# Mutations at the interface of a minibinder and a FeoA-like protein

The target is a bacterial ferrous iron transporter FeoA-like domain-containing protein: MTSLDKLSIGDVMTVRELEKNSRVRRRLLDMGITVGAMIKVRGKAPLGDPIEIGVRGYRLTLRKEEASIVLGE

The starting design is a 76-residue minibinder: HRMSRLQRTSIAWLARYAREAREDGASPRIRREFASLLRQLRRARSDRESVRIWRRAARVIFAYRDEVPGLVRPEQ

Folding the sequences together gives this model.
């Protein structure tokens, strides 16, 4: 299992868990980043922040810290 | 002088966000912030300076995203 921020551009992840005790967990759930979601890494900006992902036909822009709480395979 | 890969990449990323913000109808204040940072980035003389400017640009990108909760763009 790995975190979303460690993936390479073009990688796909199925979300298995959002890190507990994270203040951003609710925000990510509201954006559709839920257990079982399939996420594709579309881009990583300079310094790896932000990270752009595709999920359910939409592009989302995440902070590196937000991506780090998304765990999957 | 010539641009480094870091500077060129940062310019490309920021220019795209600035364009998207205009298309989305972002406020004149947000549009001016993007324009100012893009000018600074184009004039950067070192990678250290480009990193500093990019960190400010990232903060504006997230401030804009946070102003419109649930802001998403369709994939093309």
């Amino acid at each position: 299992m790995t975190s979303l921020d460690k993936l390479s551009i073009g990688d796909v992840m199925t979300v298995r868990e959002l890190e507990k005790n994270s203040r951003v967990r609710r925000r990510l759930l509201d954006m559709g980043i839920t257990v079982g979601a399939m996420i594709k890494v579309r881009g990583k900006a300079p310094l790896g922040d932000p990270i752009e992902i595709g999920v359910r036909g939409y592009r989302l822009t995440l902070r590196k810290e937000e991506a780090s709480i998304v765990l999957g395979e | 002088h010539r641009m480094s890969r870091l500077q060129r990449t940062s310019i490309a990323w920021l220019a795209r966000y600035a364009r998207e913000a205009r298309e989305d109808g972002a406020s004149p204040r947000i549009r001016r912030e993007f324009a100012s940072l893009l000018r600074q980035l184009r004039r950067a003389r070192s990678d250290r300076e480009s990193v500093r400017i990019w960190r400010r640009a990232a903060r504006v990108i997230f401030a804009y995203r946070d102003e419109v909760p649930g802001l998403v763009r369709p994939e093309q």

The site on the target combines a largely nonpolar loop (A45, P46, L47, P50) with strands bearing E52, Y58 and T61, bordered by the basic residues R27, R42, R59 and R63. The binder meets it with helices 1 and 3 and a short C-terminal strand. All structures and binding effects here are computed predictions, not experimental findings. Each trial is compared with the baseline, the best design up to that point.

## Trial 1: F62→V and E75→V

Binder F62, in helix 3, rests against target P50, L62 and R63, while E75, in the tail, forms a salt bridge with target R42. Replacing both with valine leaves predicted binding about the same, and the starting design remains the baseline. V62 touches only R63. V75 lies against R42 and keeps a backbone hydrogen bond to target G57, suggesting that its charge is dispensable.

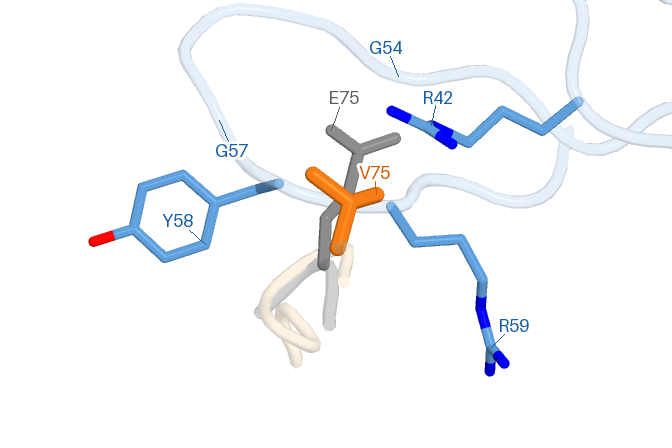
E75→V near target R42 and G57–R59, with the old side chain gray, the new one orange and target residues blue. Throughout, dashed lines are the polar contacts of just the one model drawn; the text follows the consensus of the predictions, so the two can differ.

## Trial 2: Y17→L, E20→Q and E75→D

In helix 1, Y17 hydrogen-bonds to target E52 and T61, and E20 pairs with target R59, as E75 does with R42. These mutations make the design bind far worse in the model. D75 forms salt bridges with R42 and R59, but L17 and Q20 have no lasting partner, so the helix mutations are the likelier cause.

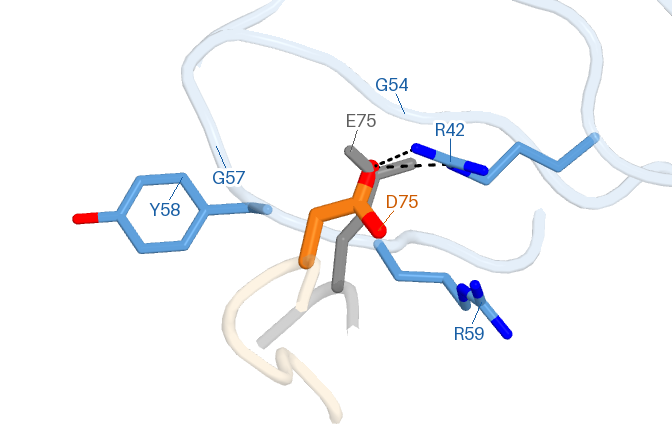
E75→D beside target R42, G57, Y58 and R59.

## Trial 3: W13→I and Y17→L

Binder W13 spreads across target G43–P46 and E52, one helical turn from Y17 and its hydrogen bonds. Mutating the pair seems to hurt predicted binding greatly. I13 reaches only target A45, and L17 merely grazes E52 and T61. Smaller aliphatic groups probably replace neither the broad indole ring nor the tyrosine hydroxyl.

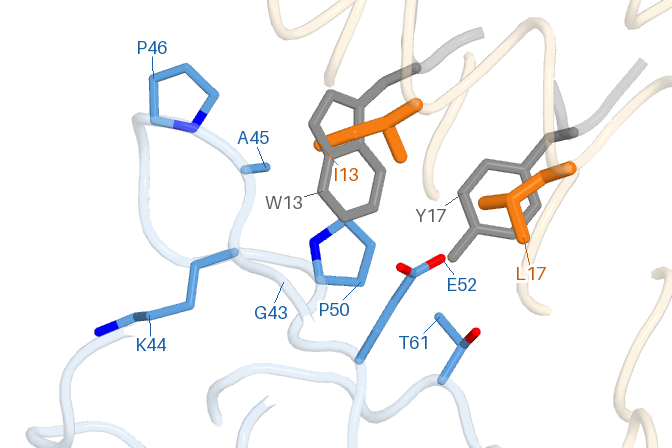
W13→I and Y17→L with target G43–P46, E52 and T61.

## Trial 4: W54→Y and P74→Y

Consider W54, in helix 3, which covers target A45–L47 and hydrogen-bonds to the backbone of P46 and D49, and strand residue P74, which brushes target G57 and Y58. Tyrosine at both positions is predicted to hurt binding severely. Y74 settles against Y58, but Y54 loses L47 and the backbone bonds, plausibly because these depend on tryptophan's shape and ring NH.

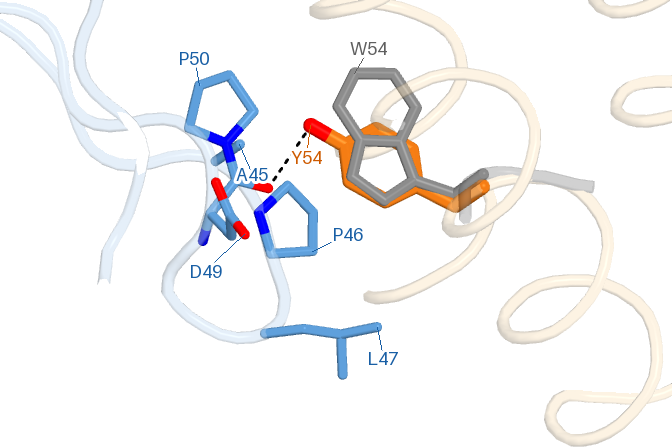
W54→Y at target A45–L47, D49 and P50.

## Trial 5: M3→P and R65→P

Binder loop residue M3 has no stable partner. R65, in helix 3, bonds to the backbone of target T61 and pairs with target E66, but lies near the like charges of R27 and R63. The prolines make predicted binding far worse. Neither engages the target, and binder D66 loses its salt bridges to R27 and R63. Proline, lacking a backbone NH, may distort helix 3.

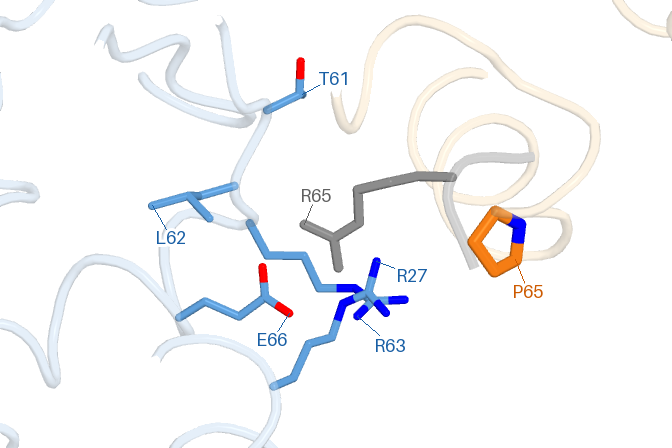
R65→P among target R27, T61, R63 and E66.

## Trial 6: V51→A and V72→A

V51, in helix 3, touches target L47, and V72, in the strand, touches target Y58 and L60. Shortening both seems to help predicted binding, and this design becomes the baseline. A51 only skims L47, A72 retains Y58, and binder P74 now also lies against Y58. The strand may seat more comfortably, although the contacts do not clearly explain the gain.

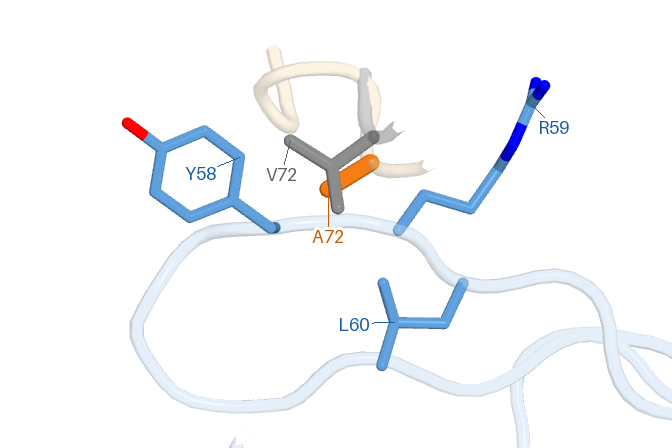
V72→A alongside target Y58, R59 and L60.

## Trial 7: R16→P and A72→L

Take R16, in helix 1, which forms a salt bridge with target E52, and A72, which rests on target Y58. Mutating them hurts predicted binding. Neither new residue holds a contact, and binder D66 loses its bridge to target R63. Lost charge pairing, a disturbed helix or a poorly fitting leucine could each contribute.

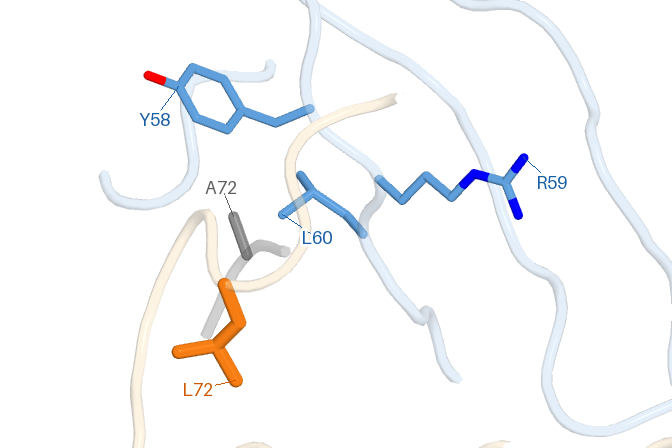
A72→L alongside target Y58, R59 and L60.

## Trial 8: L6→W, E20→Q and P74→M

L6, in helix 1, touches target P46, E20 pairs with target R59, and P74 lies against target Y58. Together the mutations make the design bind far worse in the model. W6 reaches both P46 and L47, and M74 keeps Y58, but Q20 loses the salt bridge. Suspicion falls on E20→Q, shared with trial 2, although neither trial isolates it.

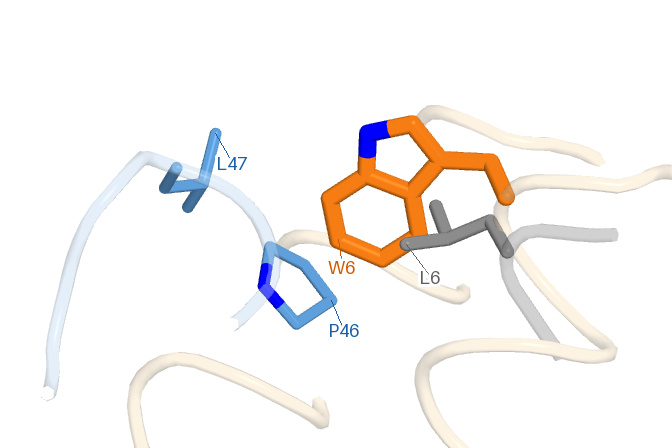
L6→W next to target P46 and L47.

## Trial 9: T9→A, S10→M and R65→L

In helix 1, T9 and S10 lightly touch target P46, while R65 bonds to target T61 and E66. This combination seems to hurt predicted binding greatly. A9 stays marginal, M10 presses against target P46 and L47, and L65 touches T61 without arginine's polar bonds. Either that loss or crowding by methionine may be responsible.

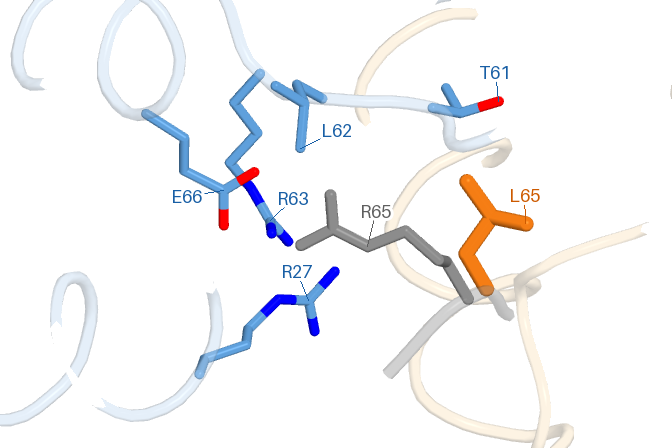
R65→L among target R27, T61, R63 and E66.

## Trial 10: R65→I and E75→R

Consider R65, the partner of target E66, together with E75, which pairs with target R42 and lies along G57–R59. These mutations are predicted to hurt binding. I65 still touches target T61, but R75 disengages, and binder D66 loses its bridge to target R27. A positive charge is probably unwelcome near R42 and R59.

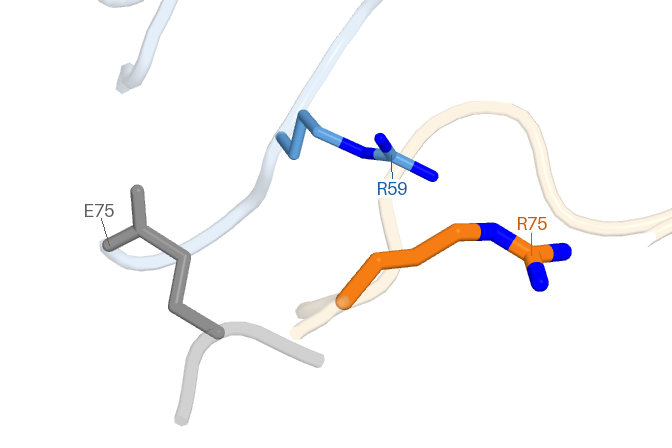
E75→R near target R59, with the old binder superimposed on the new pose.

## Trial 11: R16→Y and R65→Y

Binder R16 and R65 form salt bridges with target E52 and E66, respectively. Tyrosines here make predicted binding far worse. Y16 hydrogen-bonds to target E52 and R59, and Y65 rests on T61, while binder E75 slips off R59. The neutral rings apparently fail to compensate for the charge pairs, though the blame cannot be apportioned.

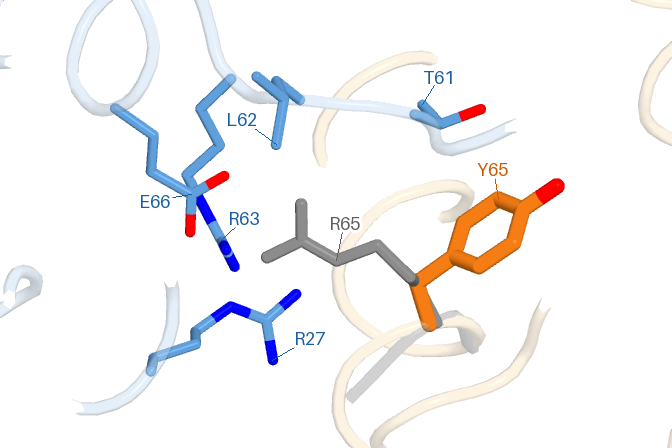
R65→Y among target R27, T61, R63 and E66.

## Trial 12: D66→L, R73→I and E75→P

D66, in helix 3, pairs with target R27 and R63, while R73 and E75 make backbone hydrogen bonds with target R59 and G57. Replacing all three seems to hurt predicted binding severely. None of the new residues stays in contact, and helix 1 also loses interactions. Proline cannot donate a backbone hydrogen bond and may help unzip the strand, while leucine cannot complement the arginines.

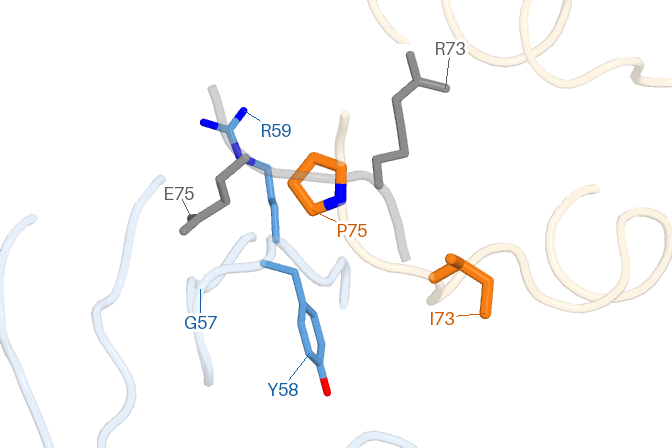
E75→P and R73→I by target G57–R59, with the old binder superimposed on the new pose.

## Trial 13: S10→A and P69→G

Take two peripheral binder residues: S10 grazes target P46, and P69, in the loop before the strand, has no regular partner. Mutating them helps predicted binding, and both changes join the baseline. The new residues remain peripheral, but binder W13 gains target P50 and L71 gains target T61, while A72 leaves Y58. The benefit may be indirect, since alanine favors helices and glycine frees loops.

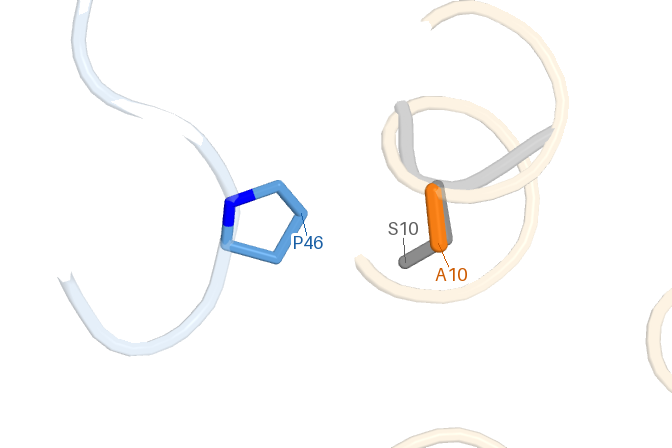
S10→A next to target P46.

## Trial 14: A58→R and E75→L

A58, in helix 3, scarcely reaches target D49 and P50, and E75 pairs with target R42. The mutated design is predicted to bind about as well, so the baseline stands. R58 adds a salt bridge to D49, while L75 lies against R42 and keeps the backbone bond to target G57. As in trial 1, a neutral residue appears acceptable here, though opposing effects could cancel.

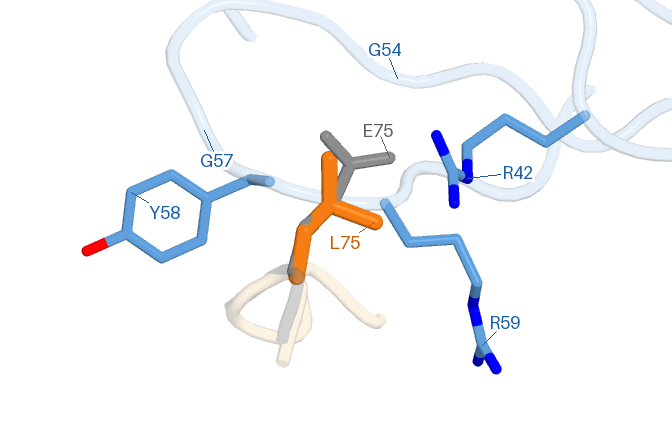
E75→L beside target R42, G57, Y58 and R59.

## Trial 15: F62→S, R65→I and G70→F

F62 lies against target D49, P50, L62 and R63. R65 bonds to target T61 and E66 close to R27 and R63, and loop residue G70 has no persistent contact. These mutations seem to help predicted binding, and all three enter the baseline. S62 hydrogen-bonds to R63, I65 rests against it, F70 reaches target M31, and the G69 backbone bonds to R27. Relief of charge repulsion may contribute, but R65→I also appears in the poorer design of trial 10, so its value probably depends on the accompanying mutations.

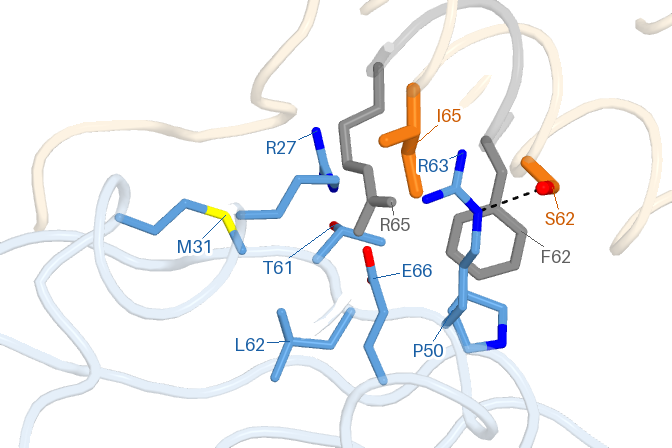
R65→I and F62→S with target R27, M31, P50, T61 and R63.

## Trial 16: W13→V, S62→Q and R73→W

Consider W13, covering target G43–P46 and E52, along with S62 and R73, which hydrogen-bond to target R63 and R59, respectively. Mutating them hurts predicted binding greatly. Q62 and W73 still bond to their partners, but V13 only skims A45 and P46, and binder I65 and D66 lose hold of R63. As in trial 3, removal of the indole is a likely cause.

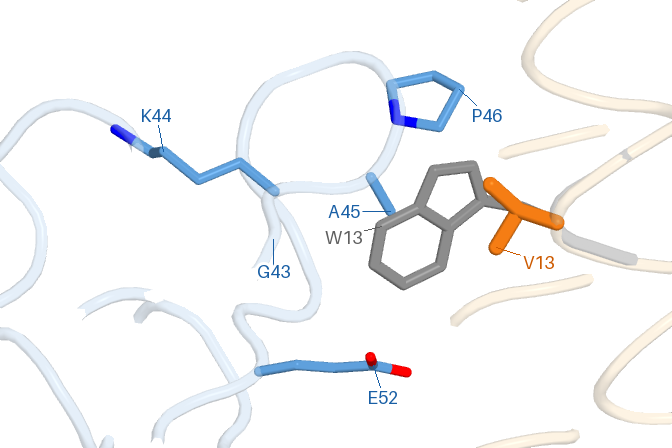
W13→V facing target G43–P46 and E52.

## Trial 17: I65→L and F70→A

Binder I65 rests on target R63, and F70 on target M31. These mutations make little difference to predicted binding and are not retained. L65 touches target T61 and R63, and A70 still reaches M31, suggesting that position 70 does not require an aromatic ring.

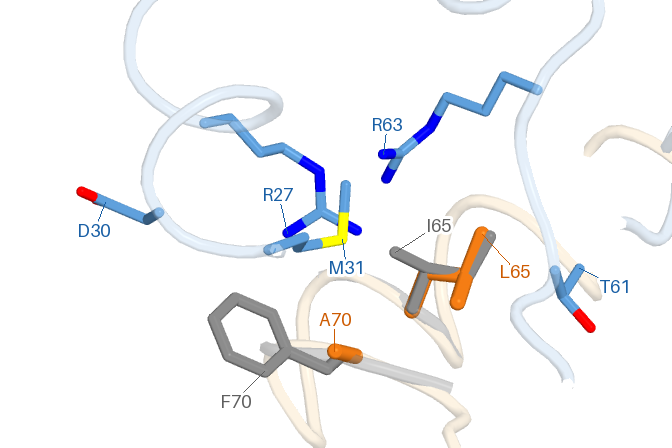
I65→L and F70→A with target R27, M31, T61 and R63.

## The final design and what the target favors

The best design comes from trial 15 and is predicted to bind far better than the start. It carries S10→A, V51→A, F62→S, R65→I, P69→G, G70→F and V72→A: HRMSRLQRTAIAWLARYAREAREDGASPRIRREFASLLRQLRRARSDRESARIWRRAARVISAYIDEVGFLARPEQ

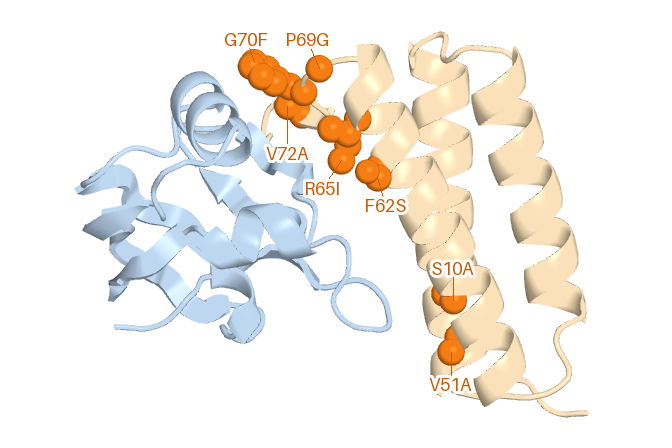
The final complex, with the target pale blue, the binder pale orange and side chains that differ from the start as orange spheres.

Because every trial combines mutations, preferences at single positions remain inferences. The predictions favor tryptophans at binder positions 13 and 54 around the target's P46 loop, supported by Y17 hydrogen-bonding to target E52 and T61 and by R16 pairing with E52. They also favor keeping E20, although its salt bridge is not among the final contacts.

Near target R27, M31 and R63, the favored combination is a small hydrogen-bonding residue at binder position 62, isoleucine or leucine at 65, aspartate at 66 and glycine at 69, with phenylalanine or alanine at 70. Binder residues 71, 73 and 75 pair through their backbones with target T61, R59 and G57, and position 75 accepts glutamate, valine or leucine. Alanine suits positions 10, 51 and 72.

The predictions disfavor shrinking W13, Y17 or W54, introducing proline at 16, 65 or 75, and placing a positive charge at 75, beside the target's R42 and R59.